Side-chain replacements in an antibody against a Verrucomicrobiales ABM domain

The surface covered by the binder was mostly helical, with a rim of loop and strand residues, and it mixed acidic side chains with hydrophobic patches. It belonged to an ABM domain-containing protein from Verrucomicrobiales, possibly a single domain of that protein, and the binder was an antibody Fv. All structures and outcomes described here were computed from models of the interface, not measured.

Target sequence: MVFVNLQLRIKKGLESEFIEELNVLLKETRAYEGCHAVYFIQNQDDPSNLEFCSKWDSRQHYENYLQWRIDSGILEDVSNRYGDGDPVWRYFDLVSEF

Starting antibody: VH: EVQLVQSGAEVKKPGESLRISCKGSGYDFASNLLEWVRQMPGKGLEWMGDIYARLDRTTYSPSFQGHVTISADKSISTAYLQWSSLKASDTAMYYCARRVRINGQYFRYWGQGTLVTVSS VL: DIVMTQTPLSLPVTPGEPASISCKSSQSLYNPWTKKESLTWYLQKPGQSPQLLIYWASNRYSGVPDRFSGSGSGTDFTLKISRVEAEDVGVYYCQNRGGIVKTFGQGTKLEIK

Numbering is sequential along each chain and follows no antibody scheme. Binder residues are labeled heavy or light, and unlabeled residues belong to the target. Each design was made from, and compared with, the best one so far, called the reference.

The first design combined heavy Thr59→Tyr in CDR-H2 with light Trp33→Phe in CDR-L1. The threonine had hydrogen-bonded to Arg81, while the tryptophan had lain against Leu8, Ile10, Leu75, Val78, Ser79, Gly83 and Pro87. The result was a large predicted loss. The tyrosine rested on Arg81 without a hydrogen bond, and the phenylalanine no longer reached Ile10, Val78 or Gly83. The smaller ring probably underfilled this hydrophobic site, although either replacement could have been costly.

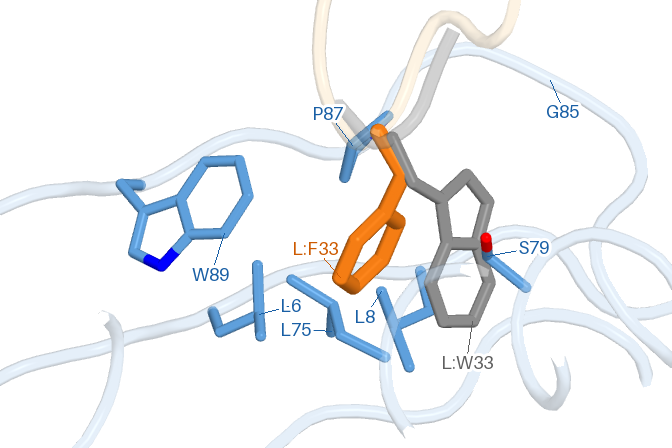
Light Trp33→Phe near Leu8, Leu75 and Pro87, with the old side chain gray, the new one orange and target residues blue. Dashes in these pictures mark polar contacts in a single prediction; the description keeps to bonds found in a majority of the models.

The second design introduced heavy Arg101→Leu, light Trp33→Thr and light Arg97→Leu. Heavy Arg101, in CDR-H3, had touched Gln67 and Asp71, light Trp33 had occupied its hydrophobic site, and the backbone of light Arg97, in CDR-L3, had bonded to Asn80. This was a far poorer predicted binder. The antibody could not be placed reliably on the target, so no new contacts could be interpreted.

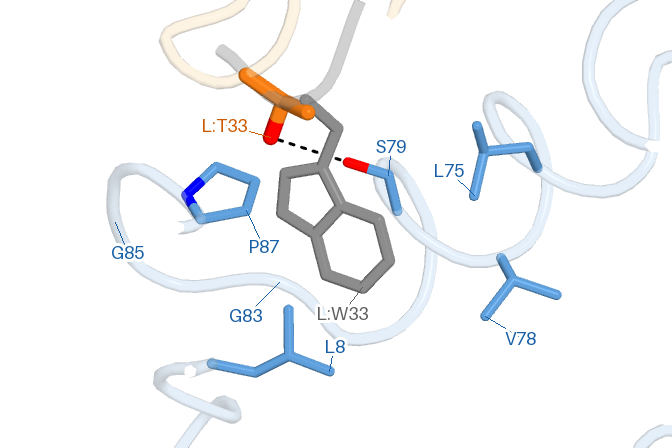
Light Trp33→Thr near Leu8, Leu75, Val78 and Pro87.

Heavy Asn32→His altered a CDR-H1 residue that sat against Ser72. The replacement was predicted to be neutral and was not kept. Histidine made the same contact, suggesting that either polar side chain could serve.

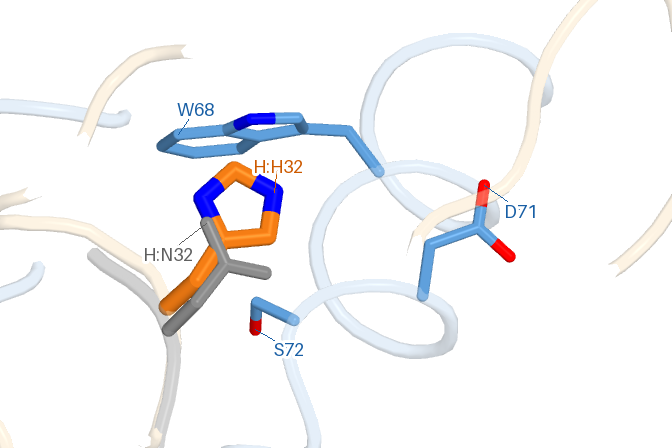
Heavy Asn32→His beside Trp68, Asp71 and Ser72.

Light Gly98→Leu added a side chain where CDR-L3 had only grazed Asn80. It was computed to be unfavorable. Leucine merely brushed Glu76 and Asn80, and light Ser38 lost its hydrogen bond to Glu76. The added bulk may have disturbed this polar region while burying little in return.

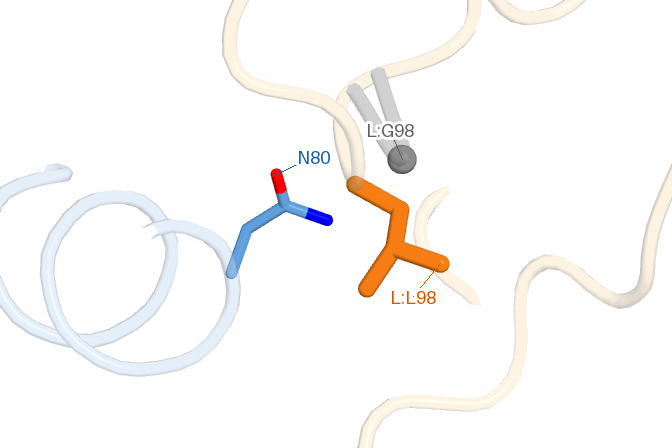
Light Gly98→Leu beside Asn80.

Heavy Arg57→His, heavy Arg101→Lys and light Trp33→His came next. Heavy Arg57, in CDR-H2, had formed salt bridges with Glu21 and Asp77, heavy Arg101 had met Gln67 and Asp71, and light Trp33 had spanned the hydrophobic site. The combination was expected to reduce affinity sharply. The lysine gained a salt bridge to Asp71, but heavy His57 scarcely reached Glu21, and light His33 retained only Leu75, Ser79 and Pro87. The new ion pair apparently could not offset the contacts lost through the two histidines.

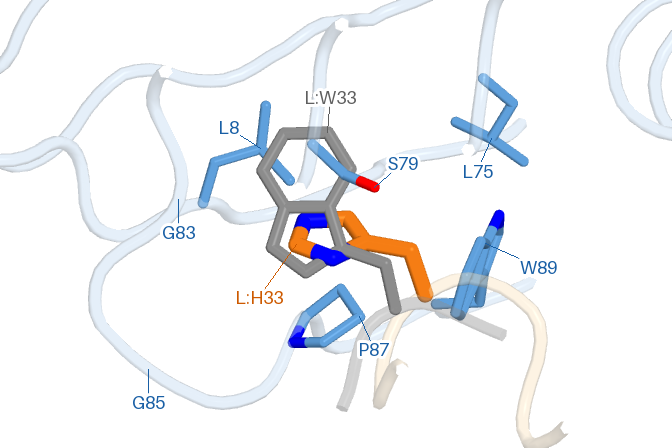
Light Trp33→His near Leu8, Leu75, Ser79 and Pro87.

Heavy Ile102→Gly removed a CDR-H3 side chain that had no stable contact with the target. The design was a better predicted binder and became the reference. Glycine made no steady contact either, and heavy Arg101 left Gln67. The contacts did not explain the gain, although glycine may have let the loop settle more easily.

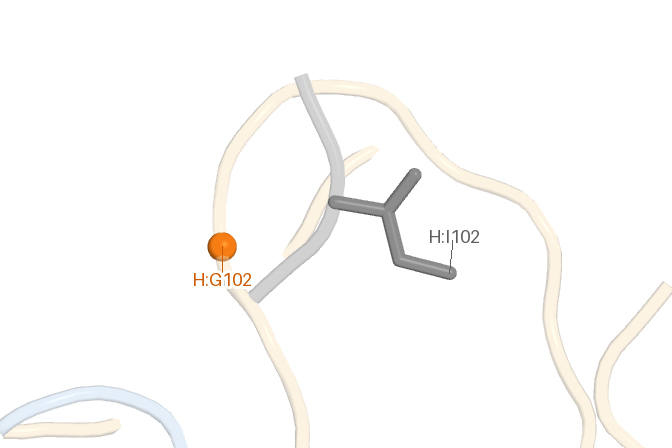
Heavy Ile102→Gly, with the old binder laid onto the new pose and no target residue close enough to draw.

Heavy Leu55→Asn was then paired with light Trp33→Thr. The CDR-H2 leucine had covered Glu21, Val24 and Leu25, and in this reference the tryptophan also reached Phe18. The pair was predicted to be strongly deleterious. Asparagine found no lasting contact, threonine touched only Leu75 and Ser79, and heavy Arg57 exchanged its bridge to Asp77 for one to Glu17. Polar side chains probably left both hydrophobic patches poorly covered, though their effects could not be separated.

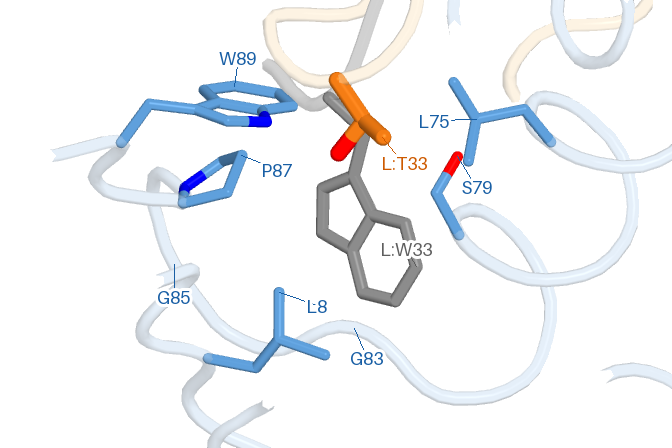
Light Trp33→Thr near Leu8, Leu75, Ser79 and Pro87.

Another design carried heavy Tyr52→Phe, heavy Arg101→Gly and light Arg97→Pro. The CDR-H2 tyrosine had rested on Leu25 and Ile74, and heavy Arg101 on Asp71, while light Arg97 had bridged to Glu76 and bonded to Asn80 through its backbone. Together they gave a predicted gain, and all three entered the reference. Phenylalanine kept both partners, the glycine hardly touched Asp71, and proline made no steady contact. Instead, the backbone of light Gly98 bonded to Asn80, and light Ile100 leaned on it. Removing a hydroxyl beside hydrophobic residues may have helped, but no single replacement could be credited.

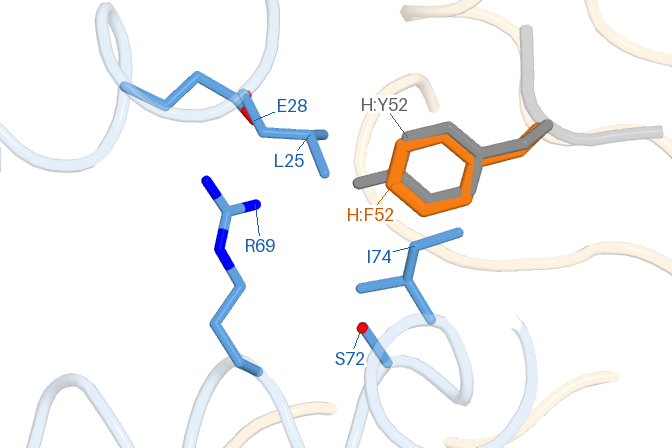
Heavy Tyr52→Phe near Leu25, Glu28 and Ile74.

In CDR-H1, heavy Ser31→Thr accompanied heavy Leu33→Trp. The serine had bonded to Glu28 and touched Trp68, while the leucine had lain on Gly73 and shared a backbone hydrogen bond with Ser72. The design was computed to be highly unfavorable. Threonine only skimmed Ser72, and although the tryptophan bonded to the Ser72 backbone, heavy Asn32 lost its contact there. The larger side chains may have pushed the loop out of position.

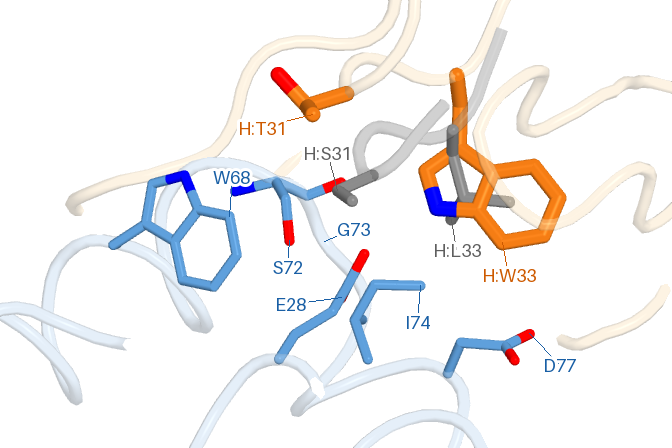
Heavy Leu33→Trp and heavy Ser31→Thr near Glu28, Trp68, Ser72 and Asp77.

Light Pro97→Lys and light Gly99→Ser changed CDR-L3, where the proline had lacked a steady partner and the glycine had just brushed Asp77 and Asn80. This pair was expected to enhance affinity, and the design became the reference. Both new residues hydrogen-bonded to Asn80 through their backbones. Heavy Asn32 and heavy Arg99 gained bonds to the backbones of Ser72 and Asp71, respectively, while heavy Ser31 let go of Glu28 and Trp68. A better-seated loop was a plausible cause, since the new bonds to Asn80 involved neither new side chain.

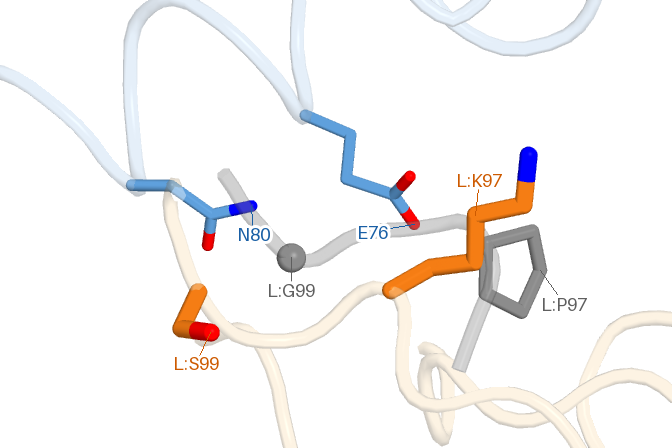
Light Gly99→Ser and light Pro97→Lys near Glu76 and Asn80.

Heavy Arg54→Leu replaced a CDR-H2 residue that touched Val24 and formed a salt bridge with Glu28. The outcome was predicted to be neutral, and the arginine stayed. Leucine lay against both residues, and heavy Ser31 regained its bond to Glu28. These contacts may have compensated for the missing salt bridge.

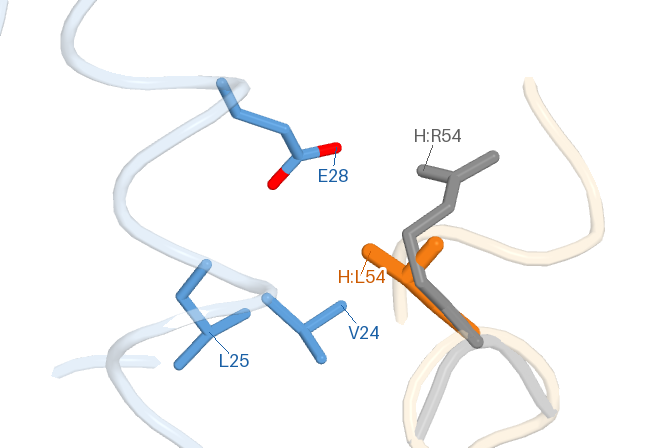
Heavy Arg54→Leu beside Val24, Leu25 and Glu28.

Heavy Phe52→Tyr restored the hydroxyl on the ring facing Leu25 and Ile74, while light Pro32→Ser changed a CDR-L1 residue resting on Asp86. The pair produced a predicted loss. Tyrosine kept the same partners and serine added a hydrogen bond to Asp86, but the bonds from heavy Asn32 and heavy Arg99 to the backbones of Ser72 and Ile70 disappeared. A partly buried hydroxyl or the loss of proline's rigidity could have been responsible.

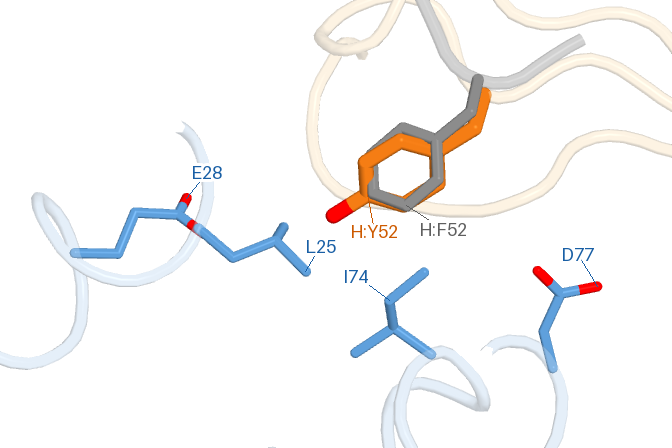
Heavy Phe52→Tyr near Leu25, Ile74 and Asp77.

Heavy Ala30→Thr affected a CDR-H1 position with no regular target contact. Predicted binding was essentially unchanged, and the replacement was dropped. Heavy Arg54 came to lie against Glu28, but the threonine itself stayed clear of the target, which probably accounted for its lack of effect.

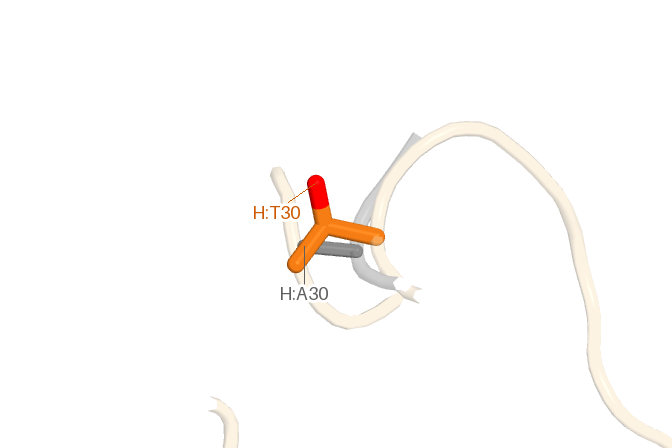
Heavy Ala30→Thr, with no target residue near enough to draw.

Heavy Leu33→Ile, heavy Gly101→Val and light Ile100→Val were tested together. The leucine had touched Asp77, the glycine had skimmed Trp68, Asp71 and Ser72, and the CDR-L3 isoleucine had rested on Arg81. The set was predicted to be neutral and was not adopted. Heavy Ile33 kept Asp77, heavy Val101 settled on Asp71 and Ser72, and light Val100 touched Asn80 and Arg81. However, heavy Arg99 lost its bond to Ile70, and heavy Gly104 and heavy Gln105 lost theirs to Asp71. Added packing may have balanced lost hydrogen bonding.

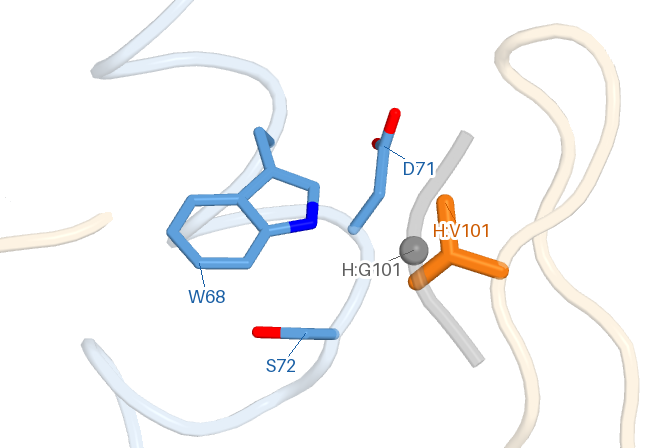
Heavy Gly101→Val beside Trp68, Asp71 and Ser72.

A further design combined heavy Ser31→Tyr, heavy Arg57→Asn and heavy Arg99→Leu. The serine had barely reached Glu28 and Ile74, and heavy Arg57 had bridged Glu21 and Asp77. Heavy Arg99, in CDR-H3, had paired with Glu76 and bonded to the backbones of Ile70 and Asp71. This was a poorer predicted binder. Tyrosine spread over Leu25, Glu28 and Trp68 and bonded to Arg69, but asparagine offered only a hydrogen bond to Glu21, and leucine hardly met Ser72 and Gly73. Losing the salt bridges to this acidic surface probably outweighed the new aromatic contacts.

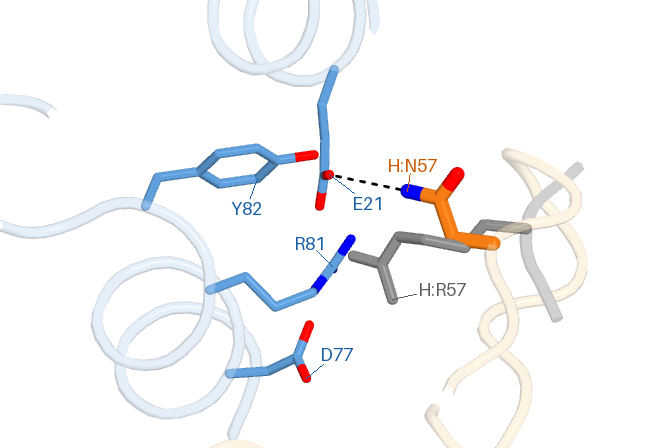
Heavy Arg57→Asn near Glu21, Asp77 and Arg81.

Heavy Gly101→Asp placed a carboxylate where glycine had lightly touched Trp68, Asp71 and Ser72. It was predicted to be deleterious. Aspartate only grazed Ile70 and Asp71, and although heavy Ser31 recovered its contacts, heavy Asn32 and heavy Arg99 lost their bonds to Ser72 and Ile70. Because valine had been tolerated in combination, negative charge near Asp71 seemed a likelier cause than size.

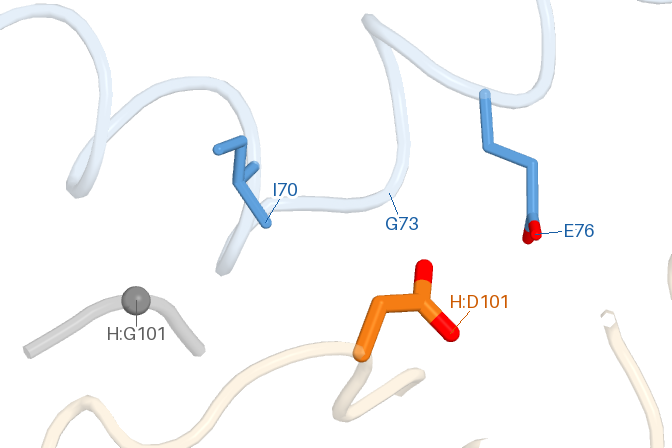
Heavy Gly101→Asp near Ile70, Gly73 and Glu76, with the old binder laid onto the new pose.

Heavy Arg57→His was also made alone, at the residue that bridged Glu21 and Asp77 and lay against Arg81. It was expected to reduce affinity greatly. Histidine again barely reached Glu21, and hydrogen bonds to Asp71 and Ser72 were lost elsewhere. Being shorter and mostly uncharged, it presumably could not hold the two carboxylates, which agreed with the earlier designs lacking this arginine.

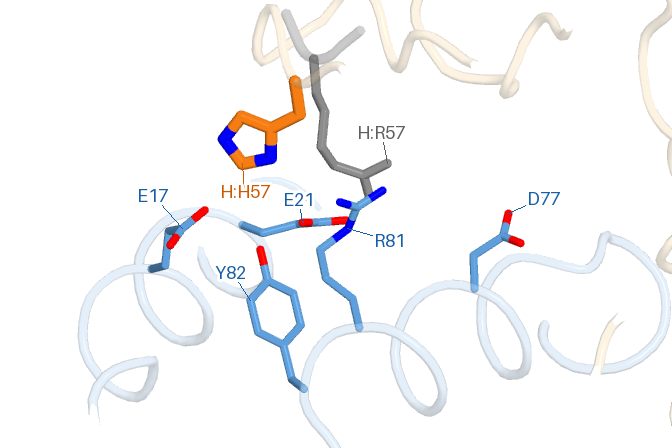
Heavy Arg57→His near Glu21, Asp77 and Arg81.

Heavy Leu33→Tyr enlarged the side chain resting on Asp77. The replacement was computed to be unfavorable. Tyrosine kept that contact and bonded to Glu21 and Arg81, but heavy Arg57 shifted toward Glu17 and Glu20, and heavy Leu55 left Leu25. The ring probably crowded its neighbors, consistent with the predicted loss in the design with tryptophan here and the tolerance of isoleucine.

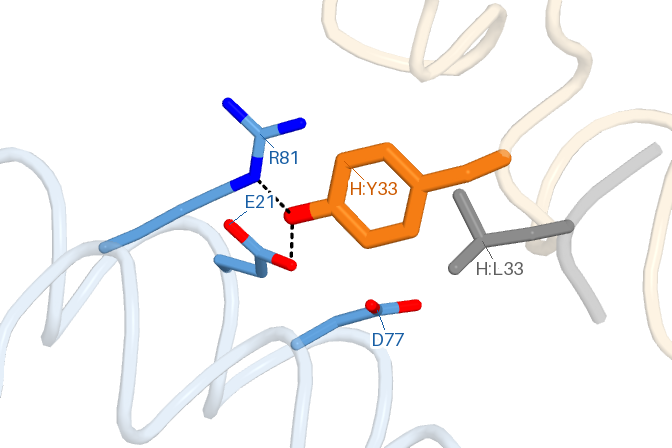
Heavy Leu33→Tyr near Glu21, Asp77 and Arg81.

The best design overall was the reference established by light Pro97→Lys and light Gly99→Ser. Relative to the start, it carried heavy Tyr52→Phe, heavy Arg101→Gly, heavy Ile102→Gly, light Arg97→Lys and light Gly99→Ser. It was a far better predicted binder, with a confidently modelled interface.

Final antibody: VH: EVQLVQSGAEVKKPGESLRISCKGSGYDFASNLLEWVRQMPGKGLEWMGDIFARLDRTTYSPSFQGHVTISADKSISTAYLQWSSLKASDTAMYYCARRVGGNGQYFRYWGQGTLVTVSS VL: DIVMTQTPLSLPVTPGEPASISCKSSQSLYNPWTKKESLTWYLQKPGQSPQLLIYWASNRYSGVPDRFSGSGSGTDFTLKISRVEAEDVGVYYCQNKGSIVKTFGQGTKLEIK

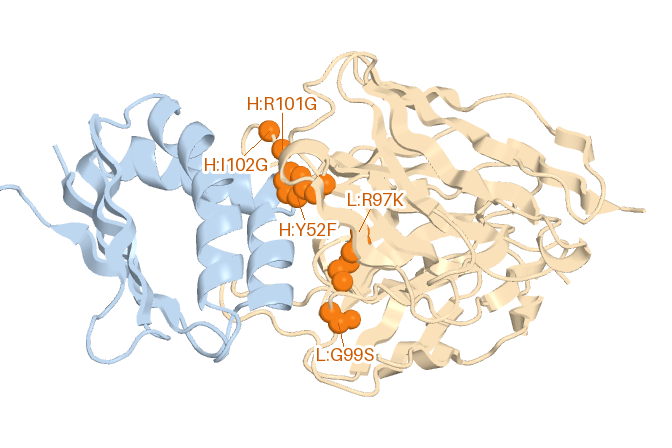
The whole final complex, with the target pale blue, the binder pale orange and side chains that differ from the start shown as orange spheres.

The predictions favored hydrophobic cover and positive charge at specific places. Light Trp33 filled the site around Leu8, Leu75, Val78 and Pro87, and every design with a smaller residue there fared much worse, although none changed it alone. Heavy Phe52 and heavy Leu55 supplied nonpolar cover for Val24, Leu25 and Ile74. The clearest preference was for a long cationic side chain at heavy position 57, reaching Glu21 and Asp77. Heavy Arg99 served Glu76 similarly, on weaker evidence, whereas the charge of heavy Arg54 was dispensable.

Elsewhere, the predictions favored backbone hydrogen bonds from CDR-L3 to Asn80 and from CDR-H3 to Asp71, with glycines at heavy positions 101 and 102 and a medium-sized aliphatic residue at heavy position 33. They disfavored aromatic bulk at heavy position 33, leucine at light position 98, an acidic residue at heavy position 101, and small polar residues over the hydrophobic patches.